Fitting a helical minibinder to a bacterial acetyltransferase

A protein surface rich in alanine, threonine and glutamine poses an awkward chemical problem. Small side chains offer little greasy area to bury, while polar groups give up their water at a cost unless a partner replaces the lost hydrogen bonds. The site considered here, on the bacterial L-methionine sulfoximine/L-methionine sulfone acetyltransferase, is such a surface, mostly helical with loops alongside.

The target sequence is: MLLRDATQADLPAILAIFNDVIATSNAIYTETPATLEDRTAWFALRATQGYPVLVADDDGQVAGFASFGDFRPYPGYRHTVEHSVHIHRDWRGKGLGSLLTEALCERAAAIGKHVMVGAIDGANAGSIRMHEKLGFKEVGRMPEAAIKRGQWLDLVLMQRWLEAPGTVRND

The starting binder, 68 residues with two helices, is: SELEKLQLYLSVLEEAIAKLKEEIQQVKEEGDGEYEKWMVAHLKSQLARSEKAASDSRERIAEVIANA

Backbone model:
Amino acid sequence: MLLRDATQADLPAILAIFNDVIATSNAIYTETPATLEDRTAWFALRATQGYPVLVADDDGQVAGFASFGDFRPYPGYRHTVEHSVHIHRDWRGKGLGSLLTEALCERAAAIGKHVMVGAIDGANAGSIRMHEKLGFKEVGRMPEAAIKRGQWLDLVLMQRWLEAPGTVRND
Amino acid sequence: SELEKLQLYLSVLEEAIAKLKEEIQQVKEEGDGEYEKWMVAHLKSQLARSEKAASDSRERIAEVIANA
């Protein structure tokens, strides 16, 4: 298992995982499948921002991918990022989510980010526990913040410090 | 095809570059205060990264064509 930066060539595999997660879970709050054009635009945006897209490579197969983006679009939030981590169905339950999430936190810290946010479906106790083991703390719960397949979903916000609280920043 | 996917990626990058140049000019026209200076520097960093990615993509496209 190799963690590496994604290239444009990984996008069909990333798209397949992304759409499987849309179709089979509540981790992504839409019912509409993405297109290759959509994932290409997303990948270009990450390149523009200087934010990594990571893949877990198992002998040439993409077993999972991960990225982070800005938590909110306002300048005051520029040091706060939110992760997105998705695992191919055949590689789930093997600790890959923890591996990718930790790698993202390391990359975010390396480019000077202050806080990593995880936005997790409230029914996903496994993901919440995994994040707790990685040093995230639940900082909010929004009942019925989203709807998917006619079911109201709770949103749990979890936060990890990437540097000491109160660190002075003038960038 | 590989070439078609590379061309799509390049076209998205070229559009982002054009928009970033426009946004930089727009922010400069709004003022030269602390916020505007920070925003111009931020957008210029994004522009430089986008131009690098587009240059890399053009090189890859040329390589694919030469090996076809």

All structures and binding outcomes here come from computation, and none has been checked by experiment. Each step makes one mutation in the template, meaning the best binder so far, and is judged against it.

Step 1 is W38Y, on the binder's second helix, where tryptophan rests against target loop residues P75 and R78. The variant is predicted to bind more loosely than the template, and it cannot be placed on the target with confidence. Tyrosine is still aromatic, but its single ring probably covers less of the proline and arginine.

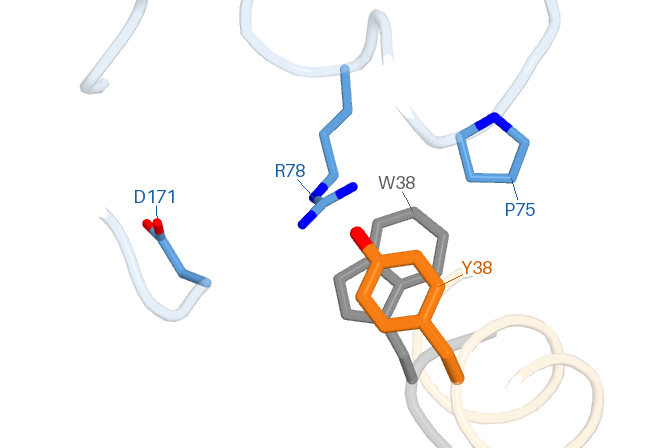
W38Y beside target P75, R78 and D171, with the old side chain in gray, the new one in orange and target residues in blue. These views use one predicted model apiece and draw its polar contacts as dashes; the discussion ignores those that don't recur across predictions.

Step 2, W38F, puts phenylalanine in place of the same tryptophan, next to target P75 and R78. Predicted binding is greatly diminished, and no reliable arrangement of the complex emerges. A plain hydrophobic ring seems a poor substitute for the breadth of an indole, so W38 stays.

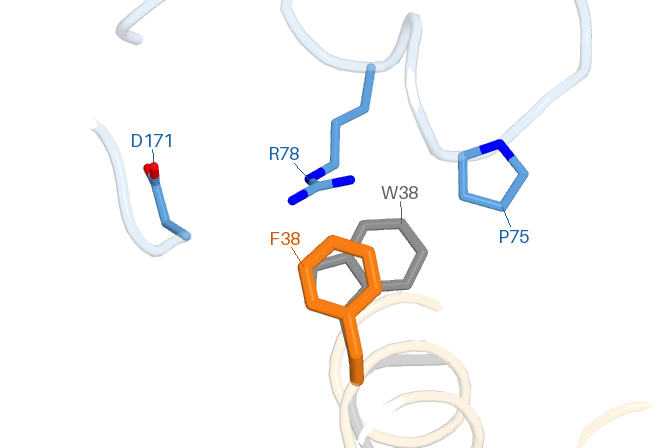
W38F laid onto the template's pose, with target P75, R78 and D171.

Step 3 is R49I. This second-helix arginine hydrogen bonds to the backbone of target T48 and Q49, and lies against both residues and G50. According to the prediction, the variant binds far worse than the template, and its position is uncertain. Short, branched isoleucine has no side-chain donor, so the lost hydrogen bonds are a plausible cause.

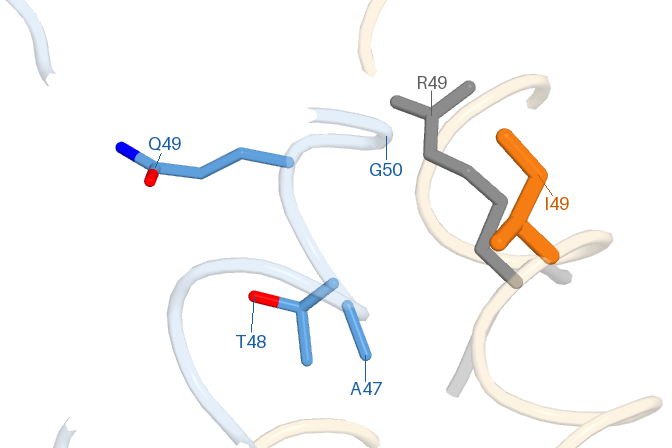
R49I with target A47, T48, Q49 and G50.

Step 4, S50L, changes the neighboring binder serine, which hydrogen bonds to target T48. The predicted outcome is a large loss of affinity, with no trustworthy structure to inspect. Leucine cannot make that bond, and it may also be too bulky for the space a serine occupies.

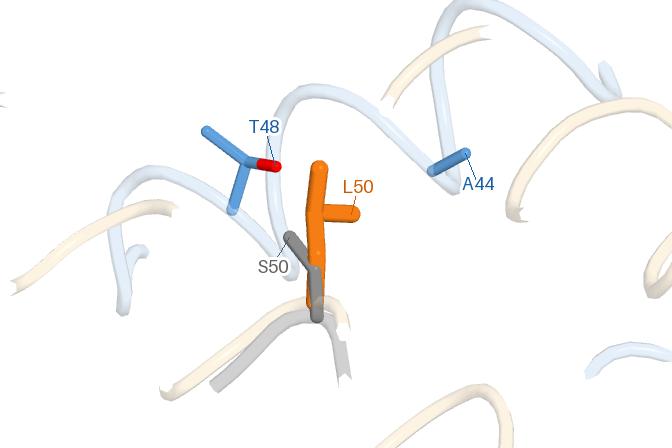
S50L with target A44 and T48.

Step 5, R49Y, returns to the arginine that reaches the target backbone at T48 and Q49. With tyrosine there, the modelled binder ends up binding far worse and finds no definite seat. Tyrosine can donate a hydrogen bond, but its rigid ring probably cannot deliver that donor where the flexible arginine does.

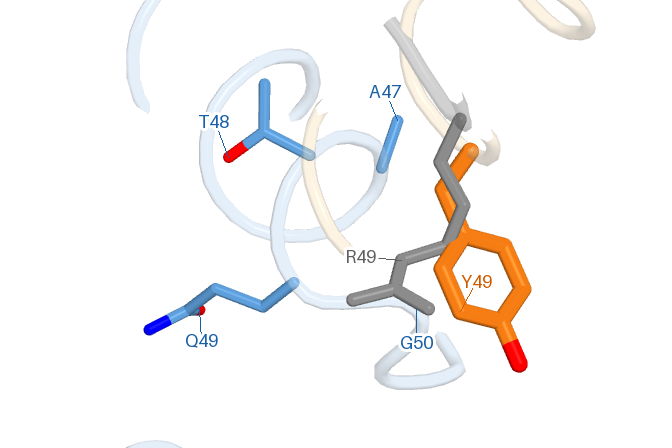
R49Y with target A47, T48, Q49 and G50.

Step 6, R49F, tries phenylalanine for the arginine lying along target T48, Q49 and G50. Binding is expected to be looser than the template's, and the placement is again unreliable. Nothing in the contacts explains why the drop is milder here, but all three replacements suggest that the end of this target helix suits arginine's charge and donors.

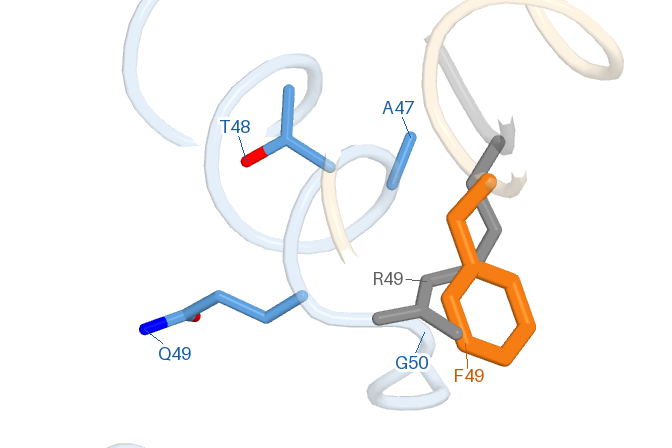
R49F with target A47, T48, Q49 and G50.

Step 7 moves to the binder's first helix with Y9S. The tyrosine touches target Q8, T40, F43 and A44. Computed binding is sharply diminished, leaving the bound geometry in doubt. Serine keeps a hydroxyl but removes the ring, which likely opens a gap where one side chain had bridged two target helices.

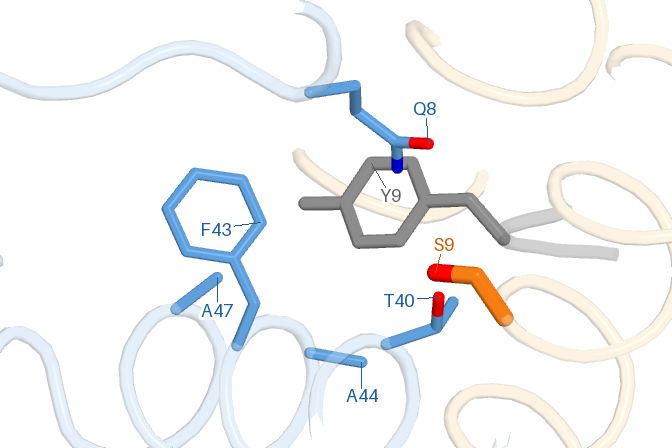
Y9S with target Q8, T40, F43, A44 and A47.

Step 8 is V12F, about a turn along the same helix, where valine sits against target A41 and A44. According to the prediction, this variant binds better than the template. The phenylalanine contacts target E37, T40 and A41, while binder Q46 loses its contact with target T48. The ring probably covers more of this shallow surface than valine can. V12F is carried forward.

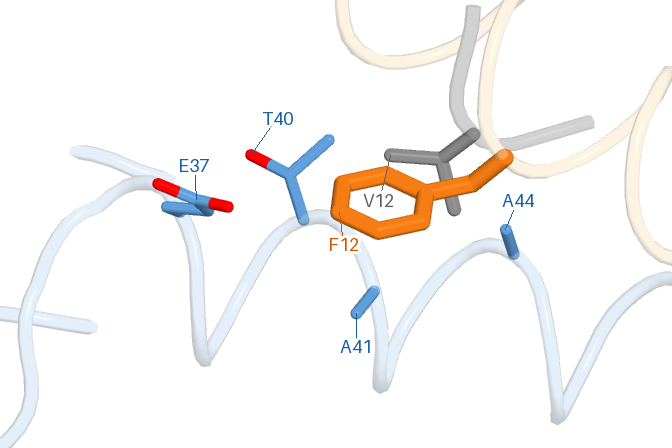
V12F with target E37, T40, A41 and A44.

Step 9 applies W38Y to the new template, in which the tryptophan lies against target R78 and D171. The predicted outcome is a large loss of affinity, with no dependable placement. The preference for the larger ring system appears to hold with either residue at binder position 12.

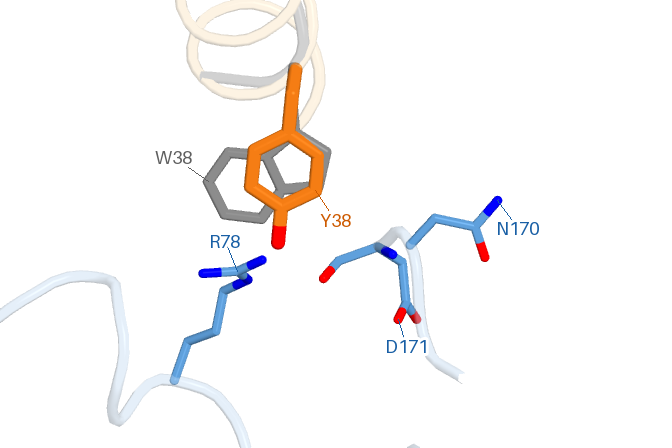
W38Y laid onto the template's pose, with target R78, N170 and D171.

Step 10, L13F, changes a first-helix leucine that meets target A44. The binder ends up binding far worse in the prediction, and its new contacts cannot be read with confidence. Leucine may already fill the room above that alanine, so that a rigid ring pushes the helices apart.

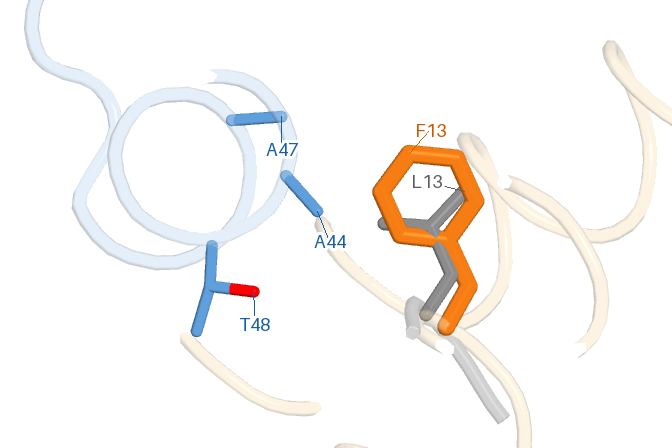
L13F laid onto the template's pose, with target A44, A47 and T48.

Step 11 is F12W, at the phenylalanine covering target E37, T40 and A41. The variant is predicted to be a far looser binder than the template, without a convincing bound arrangement. The space here apparently has limits, and the fused rings of tryptophan may exceed them.

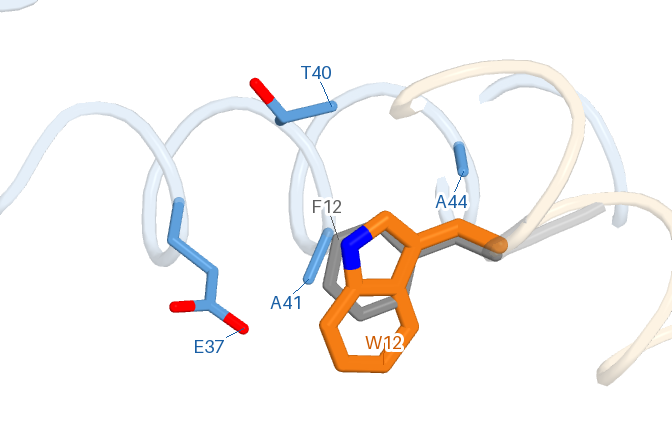
F12W with target E37, T40, A41 and A44.

Step 12 is K5A, near the start of the first helix, where the template's lysine touches target L36. Modelled binding is greatly enhanced. The alanine only grazes target Q8, and binder Q46 regains its contact with target T48. Since alanine adds so little, the benefit may come from removing a long, charged side chain from beside a leucine and letting the binder settle. K5A joins V12F in the template.

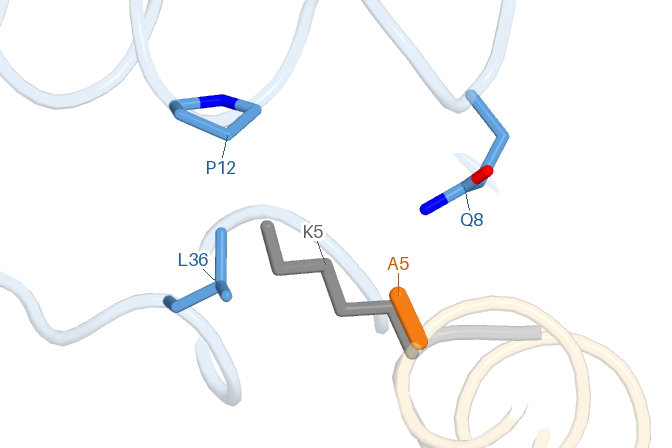
K5A with target Q8, P12 and L36.

Step 13, F12M, swaps the ring over target E37, T40 and A41 for a flexible chain. According to the prediction, the variant binds worse than the template. Methionine reaches the same residues, so the difference presumably lies in how well it fits. A flat ring offers a broader face and has less freedom to lose on binding.

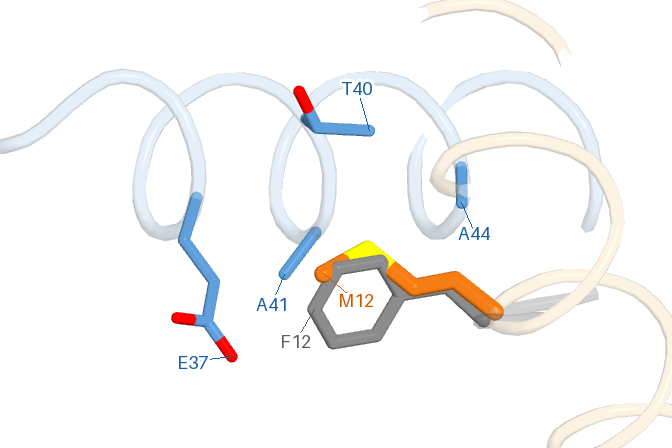
F12M with target E37, T40, A41 and A44.

Step 14, Y9F, removes just the hydroxyl from the tyrosine against target Q8, T40, F43 and A44. The predicted outcome is a loss of affinity. Phenylalanine keeps all those neighbors, so the contacts do not explain it. The hydroxyl may suit the partly polar surroundings, although no hydrogen bond is seen for it.

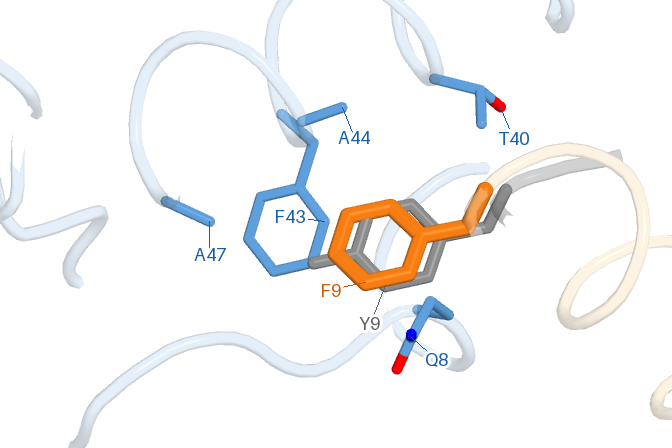
Y9F with target Q8, T40, F43, A44 and A47.

Step 15 is A66K, near the binder's C terminus, where alanine has no lasting contact with the target. The modelled binder ends up binding about as well as before. Lysine makes no steady contact either and probably faces solvent. The template keeps A66.

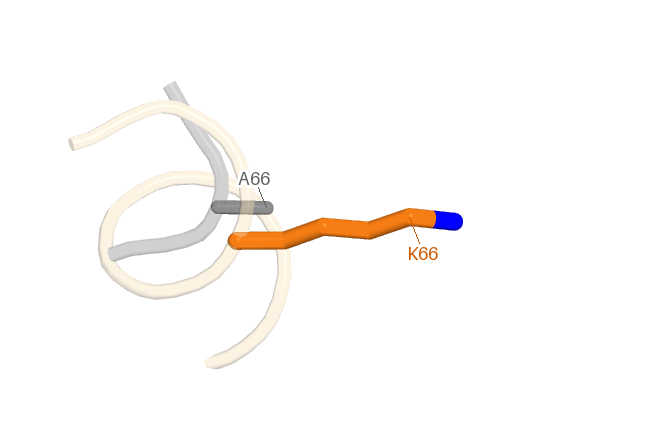
A66K, with no target residue close enough to be drawn.

Step 16, S57T, adds a methyl group to a second-helix serine that also lies away from the target. The variant is predicted to bind more tightly than the template. Threonine likewise forms no persistent contact, so the interface offers no explanation, though a subtle effect on the binder's own packing is possible. S57T is carried forward.

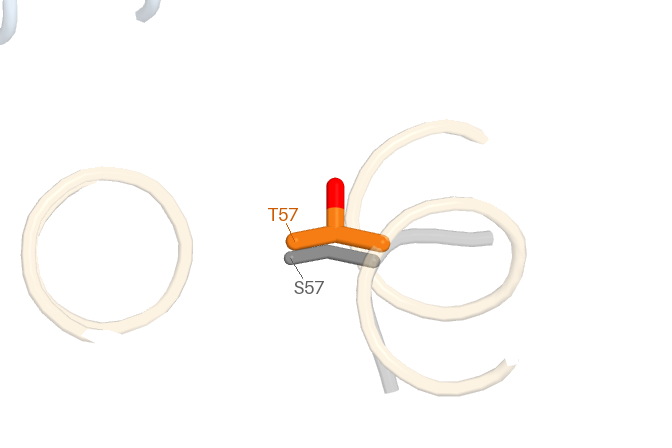
S57T, with no target residue near enough to be shown.

Step 17, L13G, removes the side chain that rests on target A44. Predicted binding is greatly diminished, and glycine holds no steady contact with the target. It probably leaves a void and may loosen the helix too. Taken with L13F, this suggests a position that needs a medium-sized hydrophobic group.

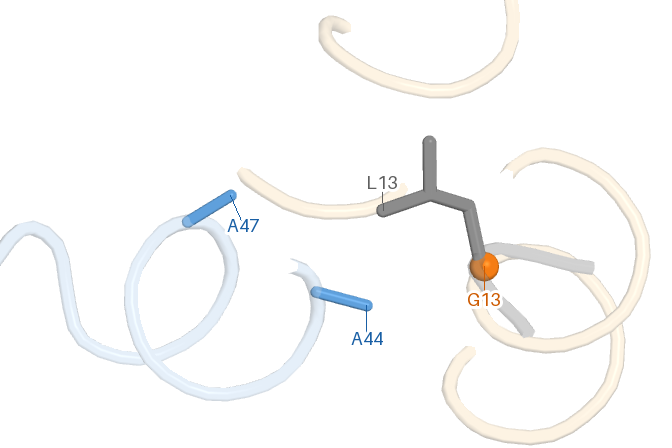
L13G with target A44 and A47.

Step 18 is S50K, at the serine hydrogen bonded to target T48. According to the prediction, the variant binds far worse than the template, and where it sits is unclear. Lysine can donate hydrogen bonds, but only from the end of a long chain. Like leucine, it is probably too large for this close approach.

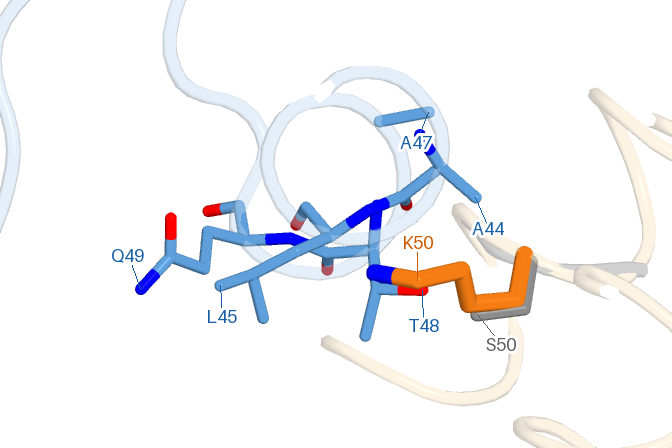
S50K laid onto the template's pose, with target A44, L45, A47, T48 and Q49.

Step 19, L6K, changes the first-helix leucine lying against target Q8. The predicted outcome is a large loss of affinity. Lysine only brushes that glutamine, and farther away binder M39 replaces W38 against target P75. Trading a compact hydrophobic contact for a charge may shift how the whole binder sits.

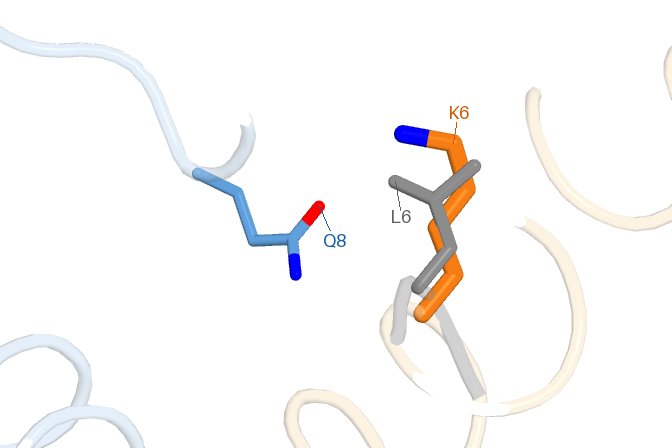
L6K with target Q8.

The best design of the series is the one from step 16, carrying K5A, V12F and S57T. It is predicted to bind far better than the starting binder, and its interface is modelled with confidence.

Its sequence is: SELEALQLYLSFLEEAIAKLKEEIQQVKEEGDGEYEKWMVAHLKSQLARSEKAASDTRERIAEVIANA

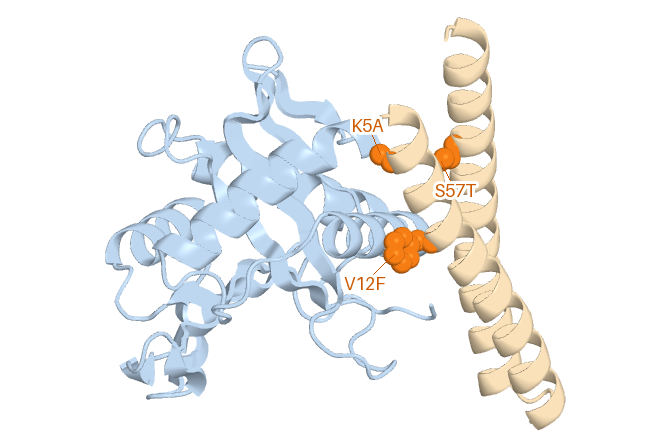
The whole final complex, with the target in pale blue, the binder in pale orange and the side chains that differ from the start as orange spheres.

For this target, the predictions favor a first binder helix with a closely fitted, mostly hydrophobic face. Tyrosine does best among the residues tried at position 9, spanning target Q8, T40, F43 and A44. Phenylalanine at 12 suits target E37, T40 and A41 better than valine, methionine or tryptophan. Leucines at 6 and 13 cover target Q8 and A44, and alanine is preferred to lysine at 5. Binder L8 also meets target E37 and T40, though it is never varied.

On the second binder helix, the predictions favor tryptophan at 38 against target P75 and R78, arginine at 49 to bond with the backbone of target T48, and a small serine at 50 to bond with that same residue, which the untested binder Q46 also touches. Threonine is preferred at 57 for reasons that remain unclear. The changes they disfavor are lysine at 5, 6 or 50, a smaller ring at 38, hydrophobic or aromatic replacements for the hydrogen bonding pair at 49 and 50, and side chains too large or too small for the first helix's contact face.